# Side-chain changes in an antibody Fv against ABC-three component system middle component 6

A helical tyrosine, surrounded by five heavy-chain residues of the starting antibody, was the most distinctive feature of the site on the target, ABC-three component system middle component 6 from Pseudomonadaceae. Nothing was measured at the bench, and all structures and binding outcomes were computed.

Target sequence: MSMLTLDSDPVLNPVNIGAELISFMLSKESNRFQLDDLYRFVQGRFSVSYDVFAYTMDWLYLIGAVDMDERGVVQYAP

Starting Fv: VH: QVQLVQSGAEVKKPGASVKVSCKAFGYTSTFDSIHWVRQAPGQGLEWVGWIVLDIGETRYAQKFQGRVTMTRDTSISTAYMELSRLRSDDTAVYYCARSRLGMFRALDSWGQGTMVTVSS VL: DIQMTQSPSSVSASVGDRVTIACQASQYLILFLNWYQQRPGKAPQLLIYKASTLHSGVPSRFSGSGSGTDFTLTINSLQPEDFATYYCQQGASLPLTFGGGTKLEIK

Binder residues are marked HC (heavy chain) or LC (light chain), with sequential numbering along each chain. Initially, CDR-H1 and CDR-H2 gathered around that tyrosine, target Y50, while CDR-H3 bonded to target D58 and CDR-L1 covered target Y55 and L62. Each design was made from, and compared with, the best so far, called the baseline.

## LC I30Y

The LC I30Y design was predicted to perform better against the target than the starting Fv and became the baseline. Both side chains at this CDR-L1 position rested on target L62. The broader ring may have covered the leucine more fully, although no new contact explained the gain.

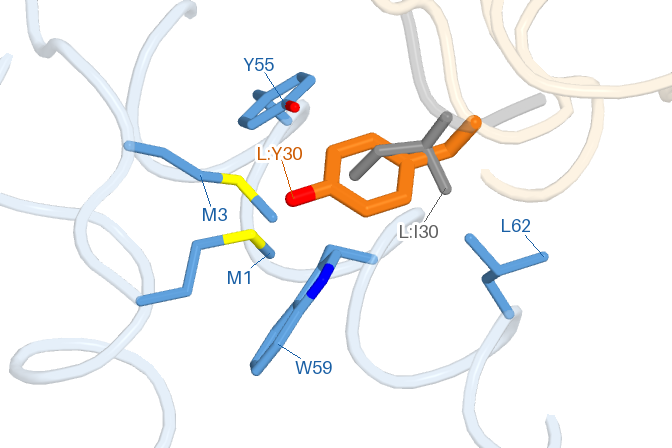
LC I30Y, with the old side chain in gray, the new in orange, and target residues including Y55, W59 and L62 in blue. Here and below, any dashes link polar atoms that lie close in one sampled model; the description keeps to bonds found in a majority of the models.

## HC L101R

With HC L101R, the modelled grip was far looser, and the change was discarded. The CDR-H3 leucine had nestled against target L35, Y50 and A54, whereas the variant could not be placed reliably. This largely nonpolar patch probably could not compensate for stripping water from a charged group.

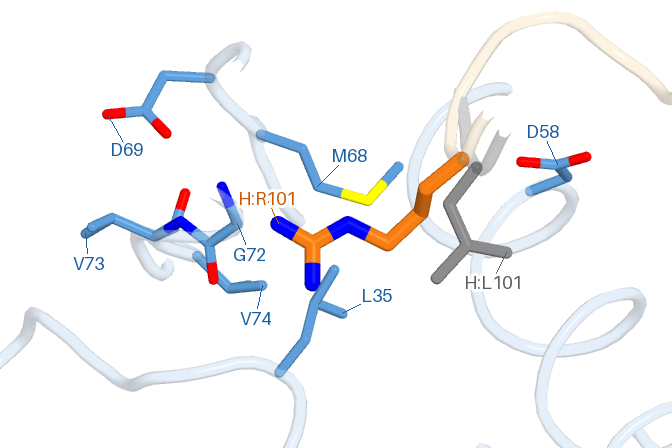
HC L101R laid onto the earlier pose, near target L35, D58 and M68.

## HC E57S

HC E57S was predicted to be detrimental to binding and was not kept. In CDR-H2, the glutamate had lain along target S49 and Y50 and hydrogen-bonded to the backbone of target Y50 and D51. No dependable pose emerged with serine, which may have lacked the reach or charge suited to this site.

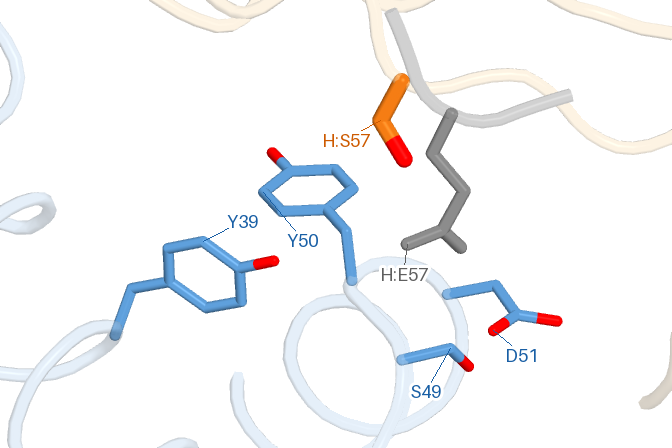
HC E57S beside target Y39, S49, Y50 and D51.

## HC E57L

Computed binding strength for HC E57L was far below the baseline, so glutamate stayed. The variant's placement was uncertain. Leucine offers similar bulk but cannot make the glutamate's hydrogen bonds to the target backbone, suggesting that this position needed polar chemistry.

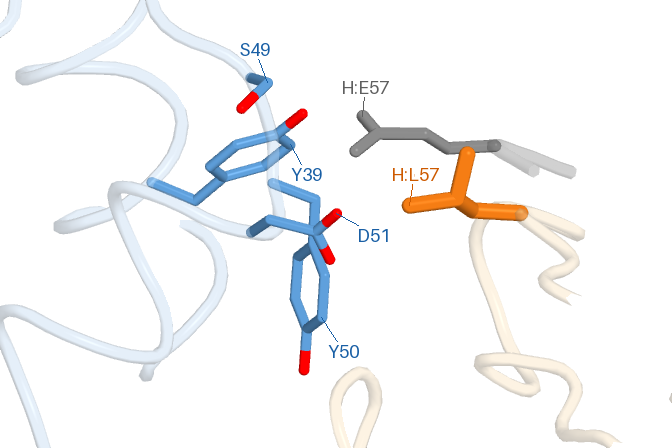
HC E57L with target Y39, S49, Y50 and D51.

## HC S33R

The computed verdict on HC S33R was strongly unfavorable, and it was dropped. The CDR-H1 serine had only grazed target Y50, and arginine yielded no trustworthy complex. A long, charged side chain probably found no room beside the closely surrounded tyrosine.

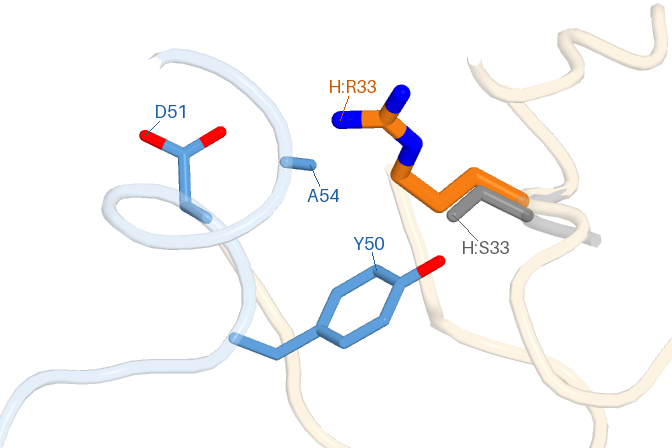
HC S33R near target Y50, D51 and A54.

## HC I55T, HC R100N and LC Y30S

Together, HC I55T, HC R100N and LC Y30S were predicted to perform far worse than the baseline, which stood. HC I55 had contacted target Y39 and Y50, HC R100 had brushed target E70, and LC Y30 had covered target L62. Lost hydrophobic surface was a plausible cause, but the pose was unresolved and no single change could be blamed.

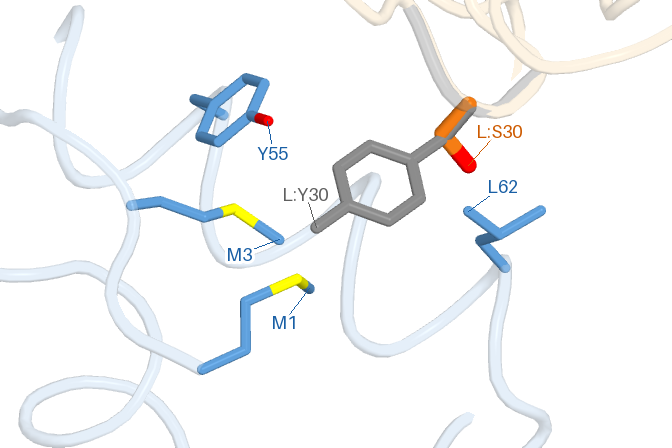
LC Y30S superimposed on the earlier pose, with target M1, M3, Y55 and L62.

## HC G102F

HC G102F tightened the predicted grip and was carried forward. The CDR-H3 glycine had offered only a backbone hydrogen bond to target D58. Phenylalanine preserved that bond and added packing against target M57, Y61, V66 and M68. The ring apparently filled a hydrophobic pocket that glycine had left vacant, shielding it from water without disturbing the loop's anchor.

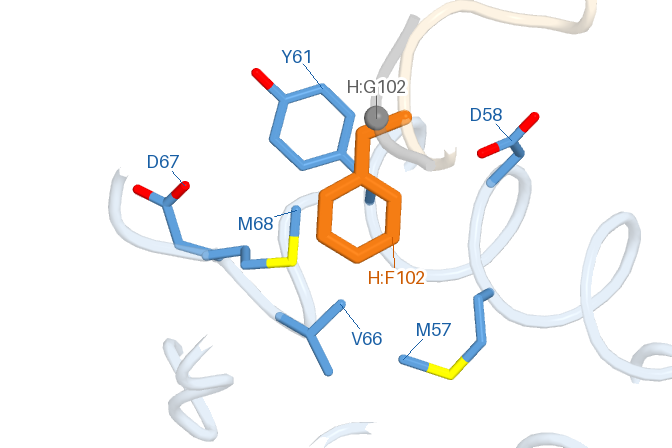
HC G102F among target M57, D58, Y61, V66 and M68.

## LC L94V

LC L94V was predicted to impair binding and was set aside. The CDR-L3 leucine had leaned on target D51, which valine scarcely reached. Shortening the side chain by one carbon probably cost useful packing.

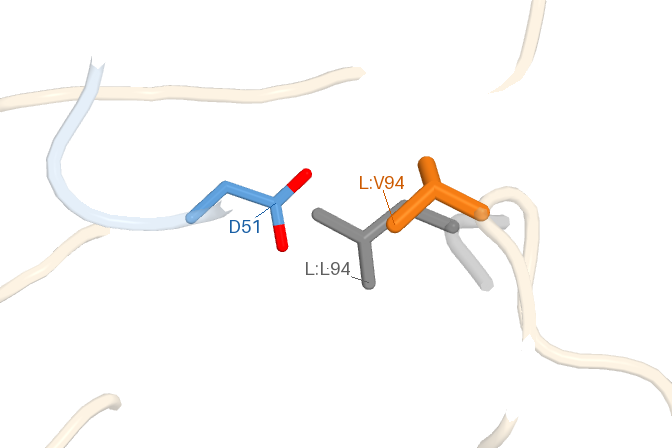
LC L94V next to target D51.

## LC S93F

Modelled binding for LC S93F seemed weaker than for the baseline, and serine remained. Neither residue held a steady contact from this CDR-L3 position. Elsewhere, HC F104 lost its packing on target D58, while HC R105 lost a hydrogen bond and LC L94 its packing at target D51. The bulky ring may therefore have disturbed the fit indirectly.

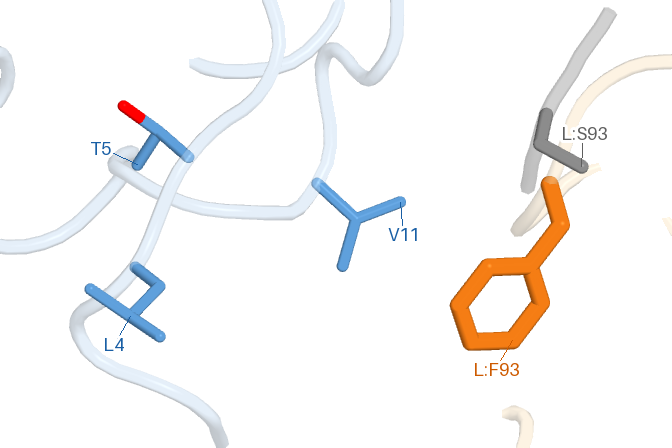
LC S93F with target L4, T5 and V11.

## HC Y27W, HC R59I and HC L101V

The combination of HC Y27W, HC R59I and HC L101V was computed to be inconsequential and was not adopted. HC W27 lacked the tyrosine's hydrogen bond to the target E70 backbone, and HC I59 replaced a salt bridge to target D51 with packing. HC V101 kept target L35 and A54 and added M57. HC F102 also reached target V74, while three other contacts with target L35 and D51 lapsed. Gains and losses may have cancelled.

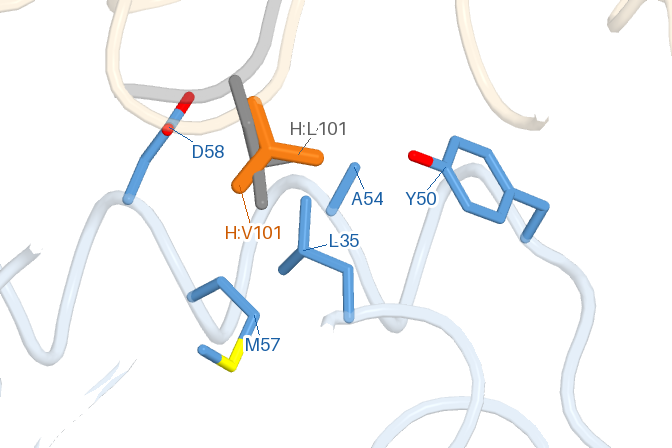
HC L101V among target L35, A54 and M57.

## HC V52L

The HC V52L design was predicted to perform worse than the baseline and was rejected. Either residue met target Y50, but with leucine, HC I55 lost that tyrosine, and HC E57 traded its bond to the target D51 backbone for one to target Y39. The larger side chain seemingly displaced its CDR-H2 neighbors.

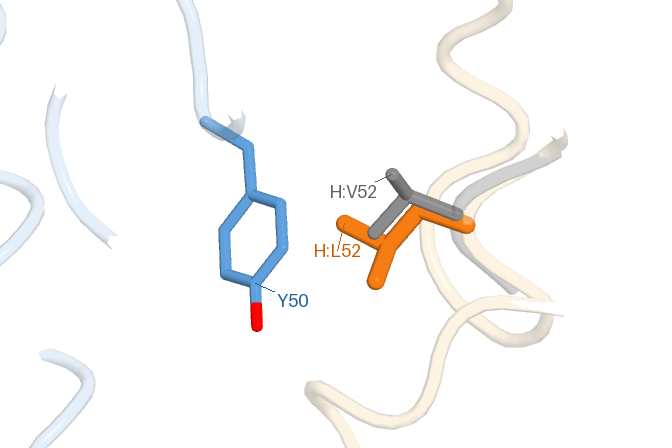
HC V52L against target Y50.

## LC Y28F

LC Y28F left the expected grip neither tighter nor looser, and the baseline stood. The CDR-L1 tyrosine had only skimmed target L4, and phenylalanine made no lasting contact. The hydroxyl appeared to matter little at this edge of the interface.

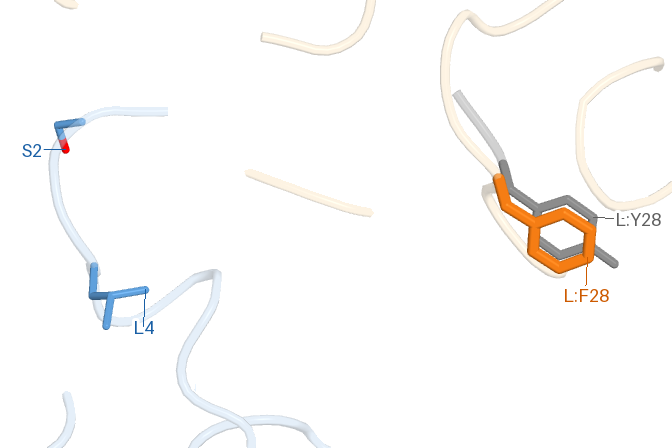
LC Y28F near target S2 and L4.

## HC L101F, LC L29F and LC G91A

Applied together, HC L101F, LC L29F and LC G91A were predicted to harm binding, and none was kept. HC F101 added target Y50, F53 and M57 to the leucine's partners. LC F29 lost a faint contact with target L4, LC A91 gained one with target Y55, and other light-chain residues picked up packing on target W59 and L62. These richer contacts did not explain the loss, though crowding was possible because all three residues grew.

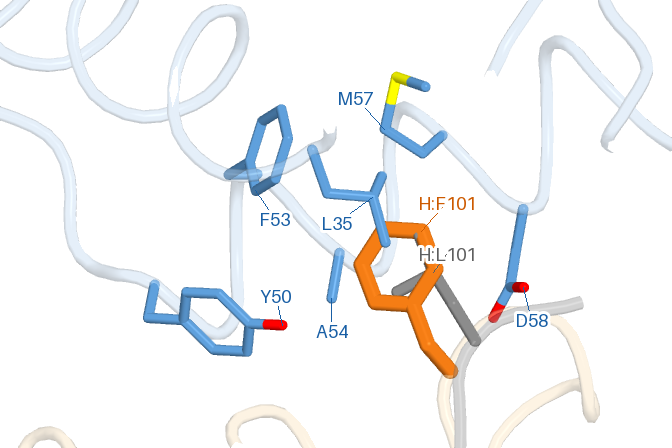
HC L101F among target L35, Y50, F53, A54 and M57.

## LC A92G, LC S93P and LC P95H

Predicted binding strength rose with LC A92G, LC S93P and LC P95H, and all three entered the baseline. Where serine had lacked a stable partner, LC P93 settled against target V52 and Y55. LC G92 kept a glancing contact with target Y55 but not L4, and LC position 95 remained unengaged.

The heavy chain also adjusted. Hydrogen bonds formed from HC E57 to target Y39 and from HC R59 to target S49, while two bonds to the target D51 backbone disappeared and HC W50 left target Y50. A reshaped CDR-L3 may have presented the proline ring to a nonpolar surface, but the credit belonged to the set.

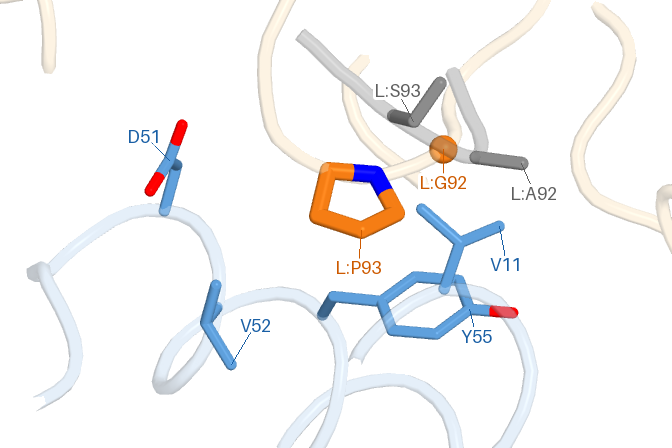
LC S93P and LC A92G, with the old binder laid onto the new pose, near target V11, D51, V52 and Y55.

## HC E57D

The computed verdict on HC E57D was neutral, and glutamate was retained. Aspartate kept the hydrogen bond to target Y39 but gave up the contacts with target S49 and Y50. Given the losses with serine and leucine on an earlier baseline, the carboxylate seemed more important than side-chain length.

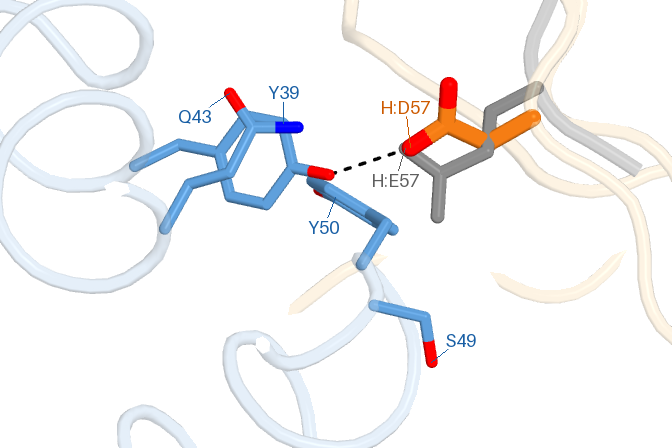
HC E57D with target Y39, Q43, S49 and Y50.

## HC R105P

HC R105P was predicted to perform far worse against the target and was discarded. By then the arginine made only marginal contact with target D51 and D58, yet proline left no credible pose. It may have distorted the CDR-H3 backbone, and it also removed a positive charge near two aspartates.

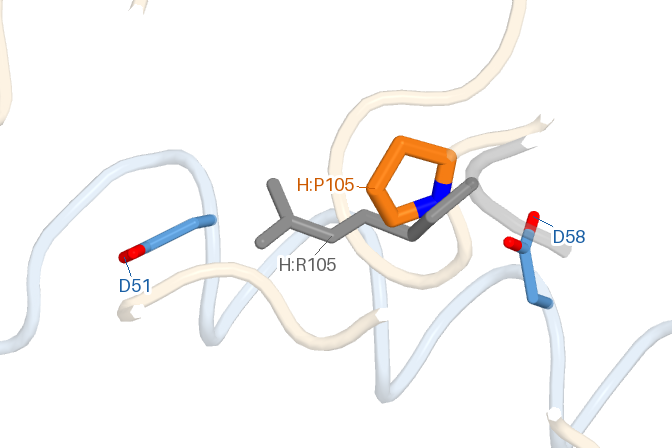
HC R105P overlaid on the earlier pose, beside target D51 and D58.

## HC I55L

The modelled grip was about the same with HC I55L, which was not carried forward. Leucine kept the isoleucine's contact with target Y39 and added target Y50. This was perhaps offset by packing lost between HC R59 and target D51, HC F102 and target D58, and LC F32 and target W59.

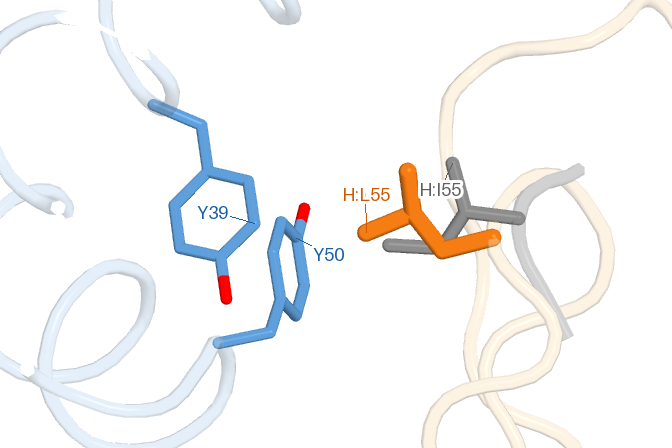
HC I55L beside target Y39 and Y50.

## HC I55Y, HC F104L and LC P93G

HC I55Y, HC F104L and LC P93G were jointly predicted to be detrimental, leaving the baseline in place. HC Y55 kept target Y39, reached target Y50 and hydrogen-bonded to target D36. However, HC L104 lost target Y61, and LC G93 released target V52 and Y55, merely brushing target P10 and L12. Other contacts shifted in both directions. Removing two packed rings may have outweighed the gains, although no change was tested alone.

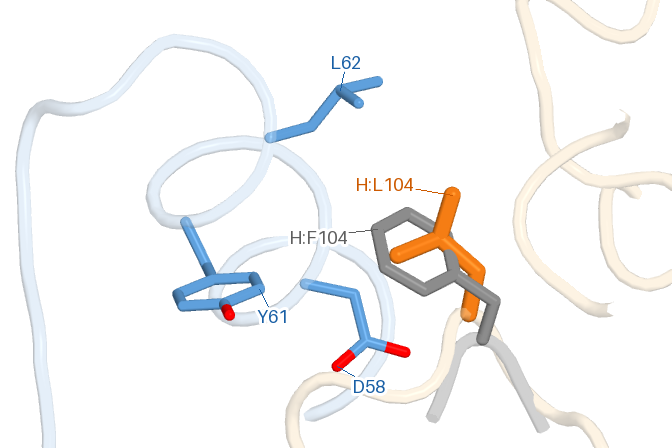
HC F104L with target D58, Y61 and L62.

## The resulting design

The best design combined HC G102F with LC I30Y, A92G, S93P and P95H. It was predicted to bind far better than the starting Fv, through a confidently modelled interface.

Final Fv: VH: QVQLVQSGAEVKKPGASVKVSCKAFGYTSTFDSIHWVRQAPGQGLEWVGWIVLDIGETRYAQKFQGRVTMTRDTSISTAYMELSRLRSDDTAVYYCARSRLFMFRALDSWGQGTMVTVSS VL: DIQMTQSPSSVSASVGDRVTIACQASQYLYLFLNWYQQRPGKAPQLLIYKASTLHSGVPSRFSGSGSGTDFTLTINSLQPEDFATYYCQQGGPLHLTFGGGTKLEIK

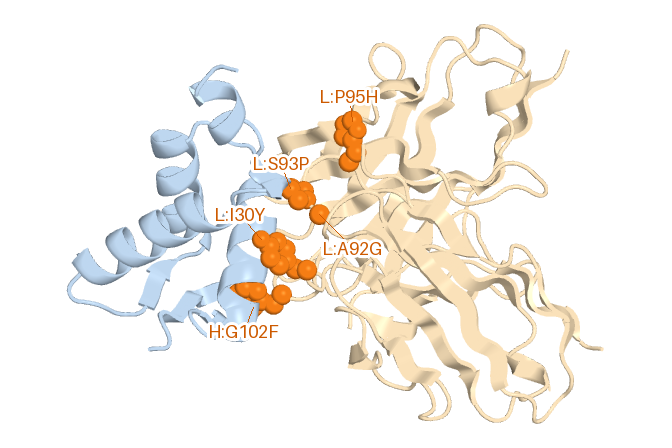
The final complex, with the target in pale blue, the binder in pale orange and the changed side chains as orange spheres.

## What the target wanted from a binder

The predictions favored a CDR-H3 anchored to target D58 by backbone hydrogen bonds from HC positions 102 and 104. The clearest lesson was to put an aromatic ring at HC 102, against target M57, Y61, V66 and M68. Alongside it, HC F104 covered target Y61 and L62, and a medium-sized aliphatic residue at HC 101 suited target L35 and A54.

Around target Y39 and Y50, the favored arrangement comprised aromatic HC F31, compact HC V52, isoleucine or leucine at HC 55, and an acidic residue at HC 57, with HC R59 pairing with target D51 nearby. On the light chain, LC F32 and LC P93, the latter within its altered loop, covered target Y55, and LC L31 met target L62. Leucine was preferred to valine at LC 94, and tyrosine to isoleucine at LC 30, although that tyrosine was not among the final steady contacts.

The predictions argued against arginine at HC 33 or 101, serine or leucine at HC 57, proline at HC 105, leucine at HC 52 and phenylalanine at LC 93. Added bulk appeared to help where vacant hydrophobic surface lay within reach, but more contacts alone did not ensure stronger predicted binding.